Client: My target is a plasmid stabilization protein from Actinomycetes: MSRYRVEIDNEAIKQIKKLDRPIRERVLAAIEALADDPRPDGCVKLKPGKLNLYRIRVGAYRIRYEVQDGILLVLVLKAGPPGQVYDDL

My starting design is a 67-residue minibinder: SNHFVSFGIEGDEDSPDGILYNVFRYVMSEDLSKEEIRKVFEEAMEKLKDSPEAQRNLRSMFDAMMD

Modelled complex:
């Protein structure tokens, strides 16, 4: 059984801290679950193909992350609402 | 860029990763004032005195939360 280390980018920390408490807890729970399964049901692999960038949705919010299987690492990059430029790859 | 807070979400709450995770979750779960957050971080810095890498991660987390 492989468990991934989860690291969170400073920008994602700022975004998560600004969320209202109910959605913040749901976002945190979704991030924690990536340690056990970095590609959960409903995740979307983002382009381009060689980058292991993924997105999951929690309510109206999207969590964008990278997976580095070789070192068992999940790197959470963004946690924001839809429609922001950085969410549109 | 400097964009990583490294923490473990494993069961060893006494490890540096466990301490970082517990601080992260406590601050994210409570509606603490900035002064209260500072006190939590100061206490955690002392607990992490033997791990400079963990202290650097804690400082990065603090800066992001206090922005």

Where does it sit?

Consultant: Mostly on the target's helices, beside the strand running from target R5 to D9. Binder F24, M28, A64 and M65 cover a hydrophobic patch of target I8, I13, I16 and L28, with salt bridges around it. The complexes we discuss are models, and every binding outcome is predicted from them rather than measured.

Client: Binder H3 rests on target L75, and binder R25 forms salt bridges with target E25 and E32. Should H3L+R25Y go into affinity maturation?

Consultant: No; it is predicted to undermine binding. L3 gains a backbone hydrogen bond with target I8 and touches I13, but Y25 only grazes target E32. Losing a positive charge beside two glutamates may outweigh the gains.

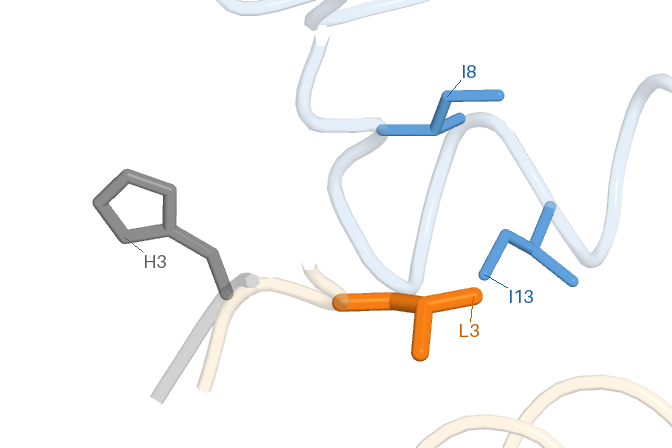
H3L near target I8 and I13, with the old binder overlaid on the new pose, the old side chain gray, the new orange and target residues blue. Dashes in these pictures mark polar contacts in a single prediction; the text goes by what most predictions agree on, which may be fewer bonds.

Client: Binder F4 brushes target E7 and I8, and binder M61 brushes target I13. Gain, loss or no change from F4D+M61R?

Consultant: A large predicted loss. D4 hydrogen-bonds to target N10, while R61 still hardly reaches target I13. New charges near a hydrophobic patch may be costly, though neither mutation can be singled out.

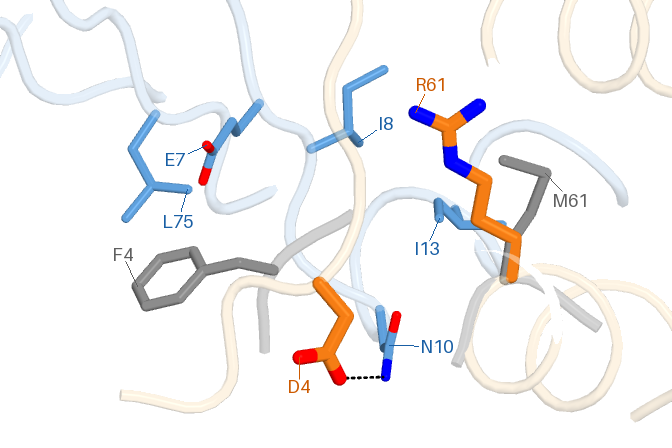
F4D+M61R with target E7, I8, N10, I13 and L75.

Client: Binder F24 lies against target I8 and L28, and binder A64 against target N10 and I13. Would F24I+A64N be a stronger or weaker candidate?

Consultant: Weaker, the models suggest. N64 hydrogen-bonds to target N10 and K14, but I24 has no lasting contact. Those bonds probably cannot replace an aromatic ring covering the patch.

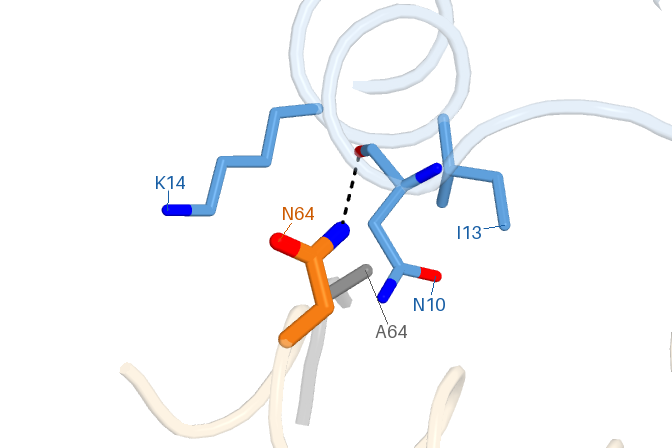
A64N with target N10, I13 and K14.

Client: Binder D31 pairs with target R21 and R24, while binder F4 makes only glancing contact. Does F4R+D31N improve or worsen binding?

Consultant: Neither; it is predicted to be neutral. R4 forms a salt bridge with target E7, while N31 gives up both arginine bridges, so the effects may cancel.

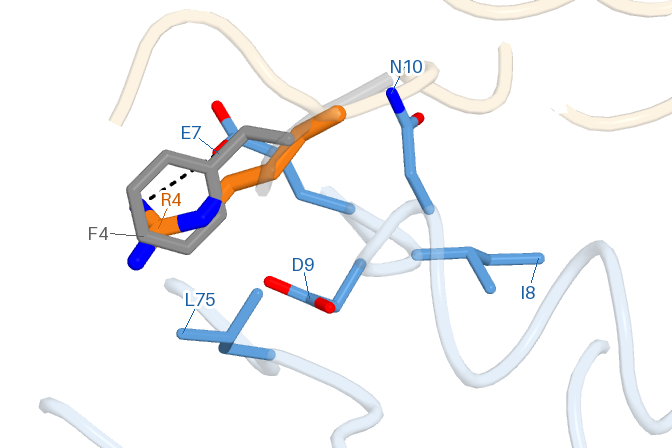
F4R with target E7, I8, D9, N10 and L75.

Client: Binder Y21 leans on target E32 and hydrogen-bonds to it. After F4H+Y21H, which also replaces the loosely placed F4, is binding more or less avid?

Consultant: Neither; modelled binding looks unchanged, and the starting design stays. H4 touches target D9 and L75, and H21 keeps the bond to target E32, perhaps preserving what tyrosine supplies.

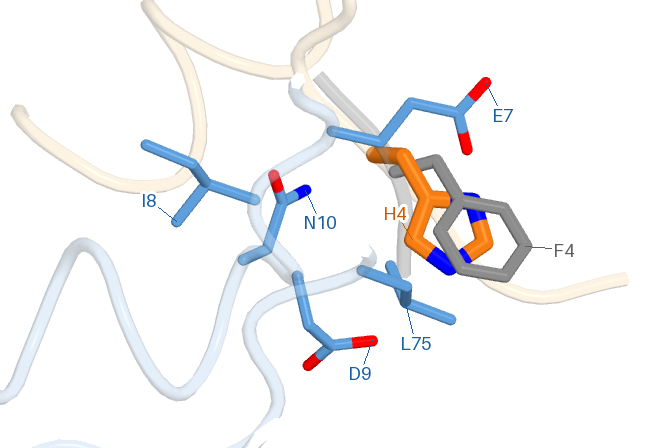
F4H with target E7, I8, D9, N10 and L75.

Client: Binder G8 skims target R5, much as binder F4 skims target E7 and I8. Does F4T+G8K compromise recognition?

Consultant: No, predicted recognition improves, making this the best design so far. T4 packs against target I8 and D9. K8 lies along target M1 through R5 and hydrogen-bonds to the S2 backbone, as does binder I9. Threonine suits strands and lysine has reach, so together they plausibly extend the interface along the target's strand.

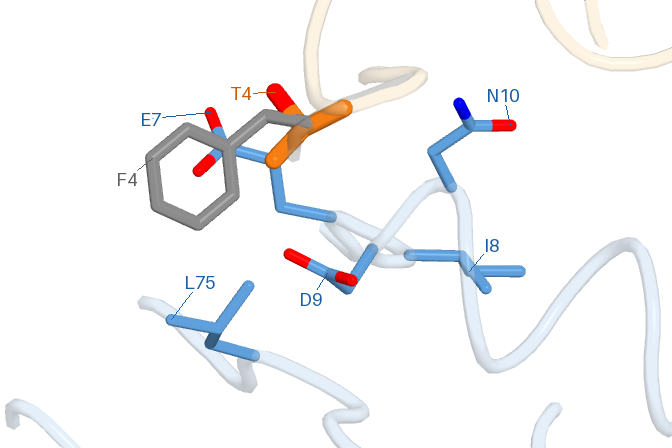
F4T with target E7, I8, D9, N10 and L75.

Client: In that design, binder E30 has a salt bridge to target R21 and a backbone hydrogen bond to K17. Should E30G go into affinity maturation?

Consultant: Optional; computed binding is unaffected, and it is not kept. The G30 backbone bonds to target R24 instead, and the lost bridge seems dispensable.

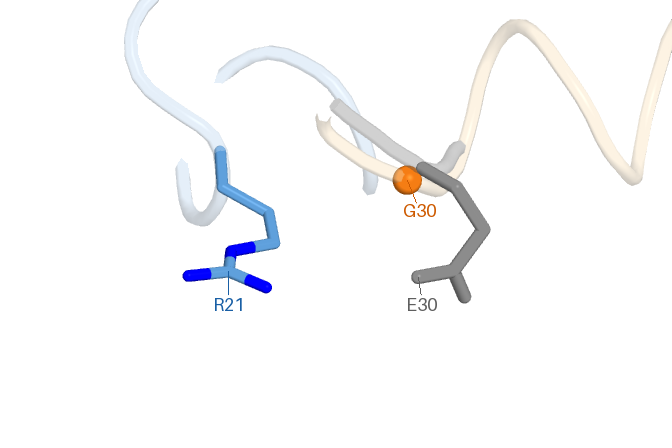
E30G with target R21.

Client: Binder G11 scarcely meets target M1, and binder S60 has no steady partner. Gain, loss or no change from G11A+S60N?

Consultant: A predicted gain, so both join the best design so far. A11 still scarcely meets target M1, but the N60 backbone bonds to target N10, and binder A64 and M65 gain contacts with target K14 and K17. The binder's last helix may sit better, though either mutation could be responsible.

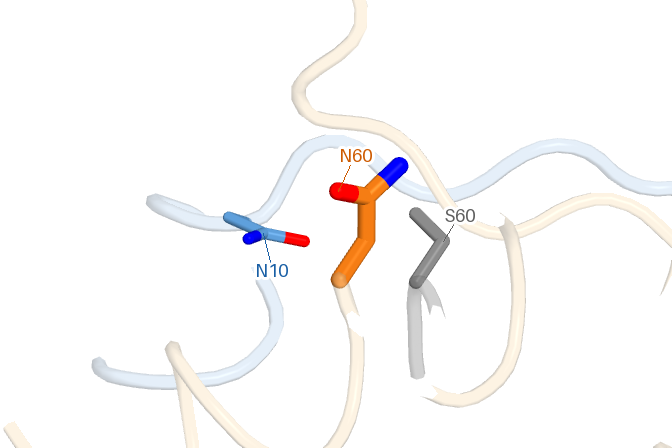
S60N with target N10.

Client: Binder S6 hydrogen-bonds to target R5 and touches E7, and binder N60 has that bond to target N10. Would S6I+N60S be stronger or weaker?

Consultant: Much weaker, by prediction. I6 makes a backbone bond with target V6, and S60 bonds to target N10, but binder H3 loses its backbone pairing with target N10 and binder T4 loses target E7. Since S60 merely restores an earlier residue, I suspect bulky isoleucine shifts the strand.

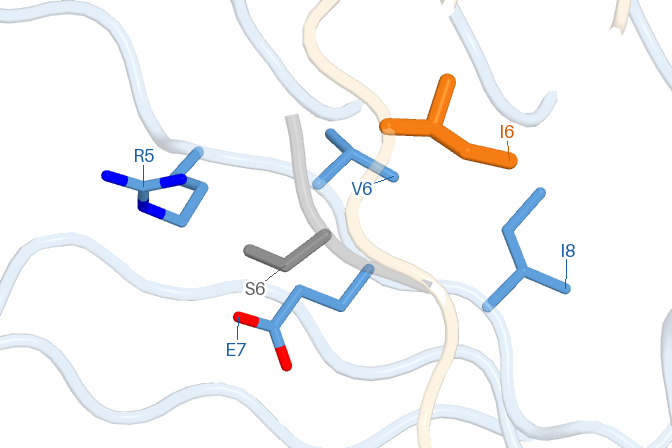
S6I with target R5, V6, E7 and I8.

Client: Binder E10 rests on target M1, and binder D67 forms a salt bridge with target K14. Does E10Y+D67Y improve or worsen binding?

Consultant: It worsens predicted binding. Y10 only grazes target D36, Y67 loses the bridge, and binder K8 lets go of target M1, S2 and Y4. Either region could account for the decline.

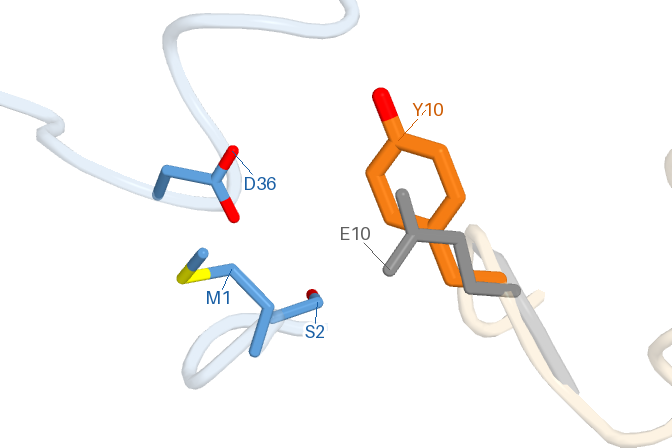
E10Y with target M1, S2 and D36.

Client: Binder Y21 hydrogen-bonds to target E32, and binder D67 pairs with target K14. After Y21W+D67S, is binding more or less avid?

Consultant: Less avid, in the models. W21 touches target E32 without the hydrogen bond, and S67 hardly reaches target K14. Giving up both polar interactions is the likely cost.

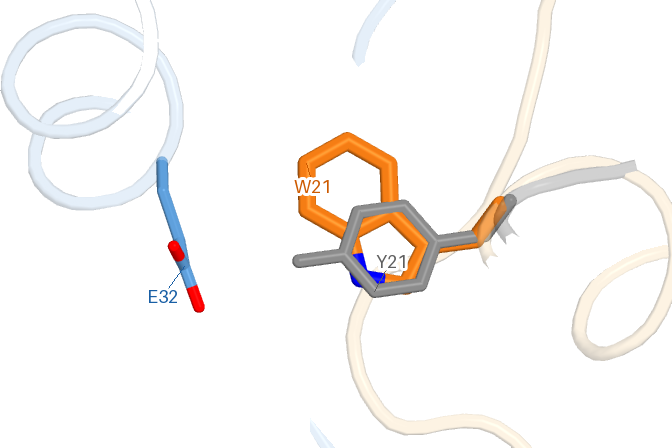
Y21W with target E32.

Client: Binder T4 lies along target E7 through D9, hydrogen-bonding to E7, and the binder's V27 backbone bonds to target K17. Does T4V+V27Y compromise recognition?

Consultant: Yes, recognition is expected to suffer. V4 lacks the hydroxyl that bonds to target E7. Y27 adds packing against target K17, but binder R25 loses packing against target L28 and E32. The missing hydroxyl or a nudged helix could explain it.

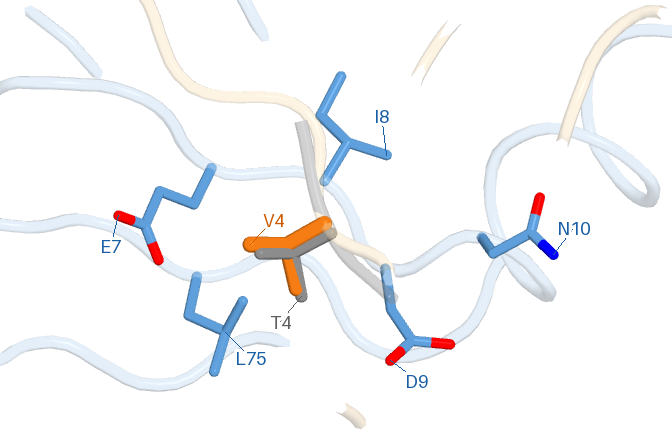
T4V with target E7, I8, D9, N10 and L75.

Client: Binder F7 packs against target V6 and pairs with its backbone, while binder E10 touches target M1. Gain, loss or no change from F7G+E10D?

Consultant: A large computed loss. D10 gains a salt bridge with target R3, but G7 nearly leaves target V6, and neighboring contacts loosen. Flexible glycine probably destabilizes the strand pairing, although its effect is not isolated.

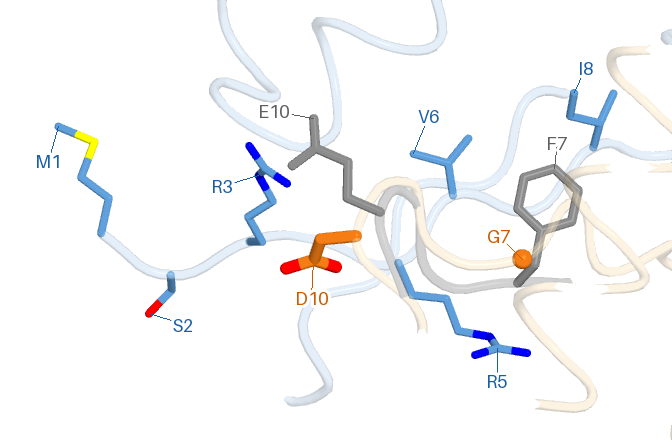
F7G+E10D with target M1, S2, R3, R5, V6 and I8.

Client: With binder E10 still resting on target M1, would E10G alone be a stronger or weaker candidate?

Consultant: Stronger, by prediction, and it becomes the best design so far. G10 only brushes target M1, and binder A64 loses target K14, so the contacts do not explain the gain. Glycine may let the loop turn more comfortably.

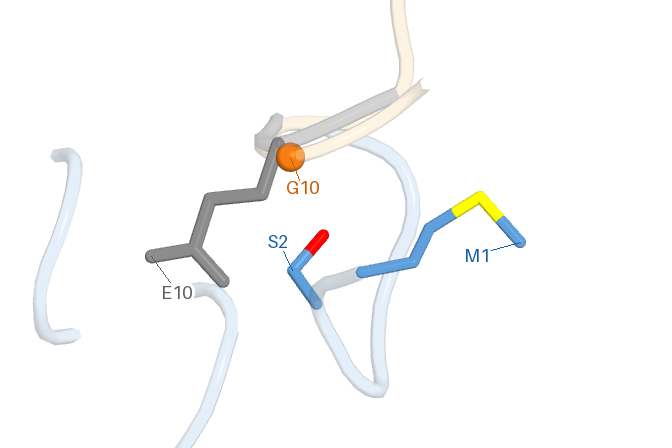
E10G with target M1 and S2.

Client: Binder N2 grazes target D9, and the binder's V27 backbone bonds to target K17. Does N2I+V27E improve or worsen binding?

Consultant: It greatly worsens predicted binding. The variant cannot be placed reliably on the target, so there are no trustworthy contacts to explain why.

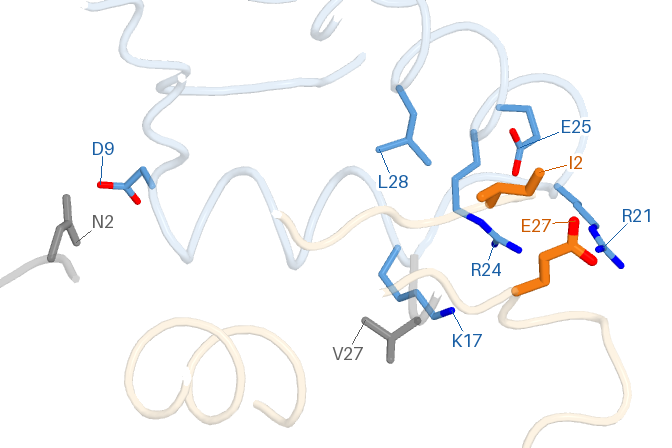
N2I+V27E overlaid on the earlier design's pose, with target D9, K17, R21, R24, E25 and L28.

Client: Neither binder F41 nor D63 consistently touches the target. After F41Q+D63N, is binding more or less avid?

Consultant: Apparently neither; predicted binding is about the same, and the pair is not kept. Both new residues also stay off the target, which probably explains it.

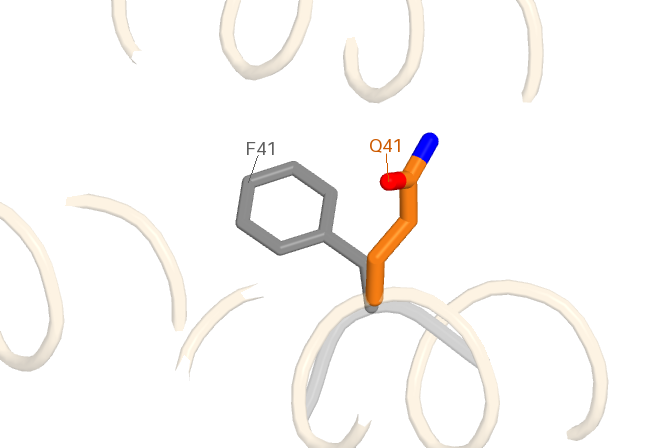
F41Q, with no target residue close enough to draw.

Client: Binder S6 hydrogen-bonds to target R5 and lies against E7. Does S6E compromise recognition?

Consultant: Yes, severely, in the prediction. E6 forms a salt bridge with target R5 but brings its negative charge close to target E7, and binder F7 and K8 lose contacts. Repulsion may contribute, and the isoleucine design hints that size matters here too.

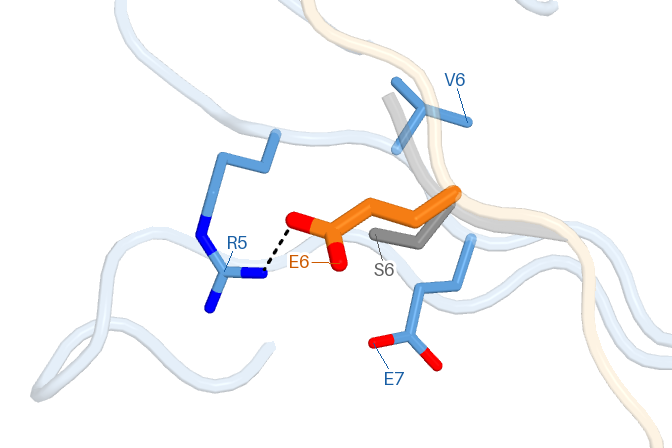
S6E with target R5, V6 and E7.

Client: Binder E30 still engages target K17 and R21. Should E30Q go into affinity maturation?

Consultant: Optional; binding is expected to be unaffected, so E30 stays. Q30 only skims target R21 and R24. As with glycine, this suggests the salt bridge contributes little.

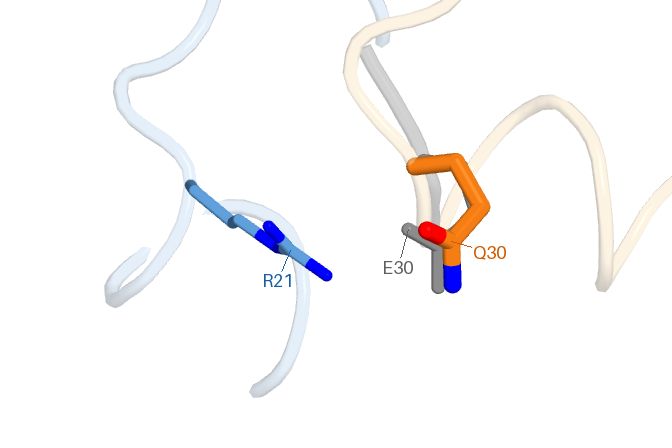
E30Q with target R21.

Client: Binder E53 has no regular contact with the target. Gain, loss or no change from E53K?

Consultant: No predicted change, and it is not kept. K53 finds no partner either, so the charge reversal is probably too remote to matter.

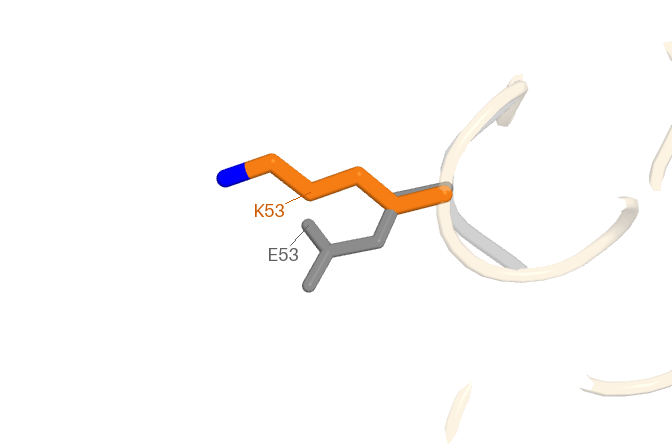
E53K, with no target residue near enough to show.

Client: Which design is best overall?

Consultant: The one carrying F4T+G8K+E10G+G11A+S60N, predicted to bind far better than the start, with a confidently modelled interface: SNHTVSFKIGADEDSPDGILYNVFRYVMSEDLSKEEIRKVFEEAMEKLKDSPEAQRNLRNMFDAMMD

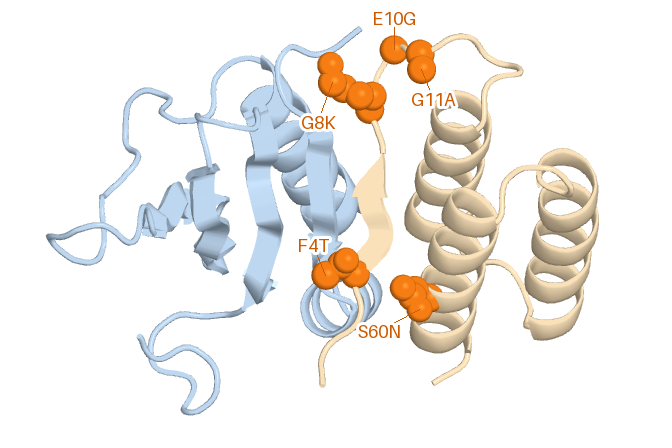
The final complex, with the target pale blue, the binder pale orange and side chains that differ from the start as orange spheres.

Client: What does this target want from a binder?

Consultant: The predictions favor a binder that pairs with its strand while covering its helices. The backbones of binder H3, V5, F7 and I9 pair with target N10, I8, V6 and S2, respectively. Along that stretch, the favored binder has threonine at 4, small polar serine at 6, an aromatic ring at 7, long lysine at 8 and glycine at 10.

Over the helices, the predictions favor hydrophobic binder F24 and M28 on the patch around target I13 and L28, with binder N60, A64 and M65 alongside target N10, I13 and K17. At the rim, they favor a hydrogen-bond donor at binder 21 for target E32, a positive charge at 25 for target E25 and E32, and a negative charge at 67 for target K14.

Avoid bulk or negative charge at binder 6, glycine at 7, a smaller residue at 24, and stripping those rim interactions. Binder positions 30, 41, 53 and 63 look tolerant. Most of these preferences rest on paired mutations or contacts alone; only positions 6, 10, 30 and 53 have single mutations behind them.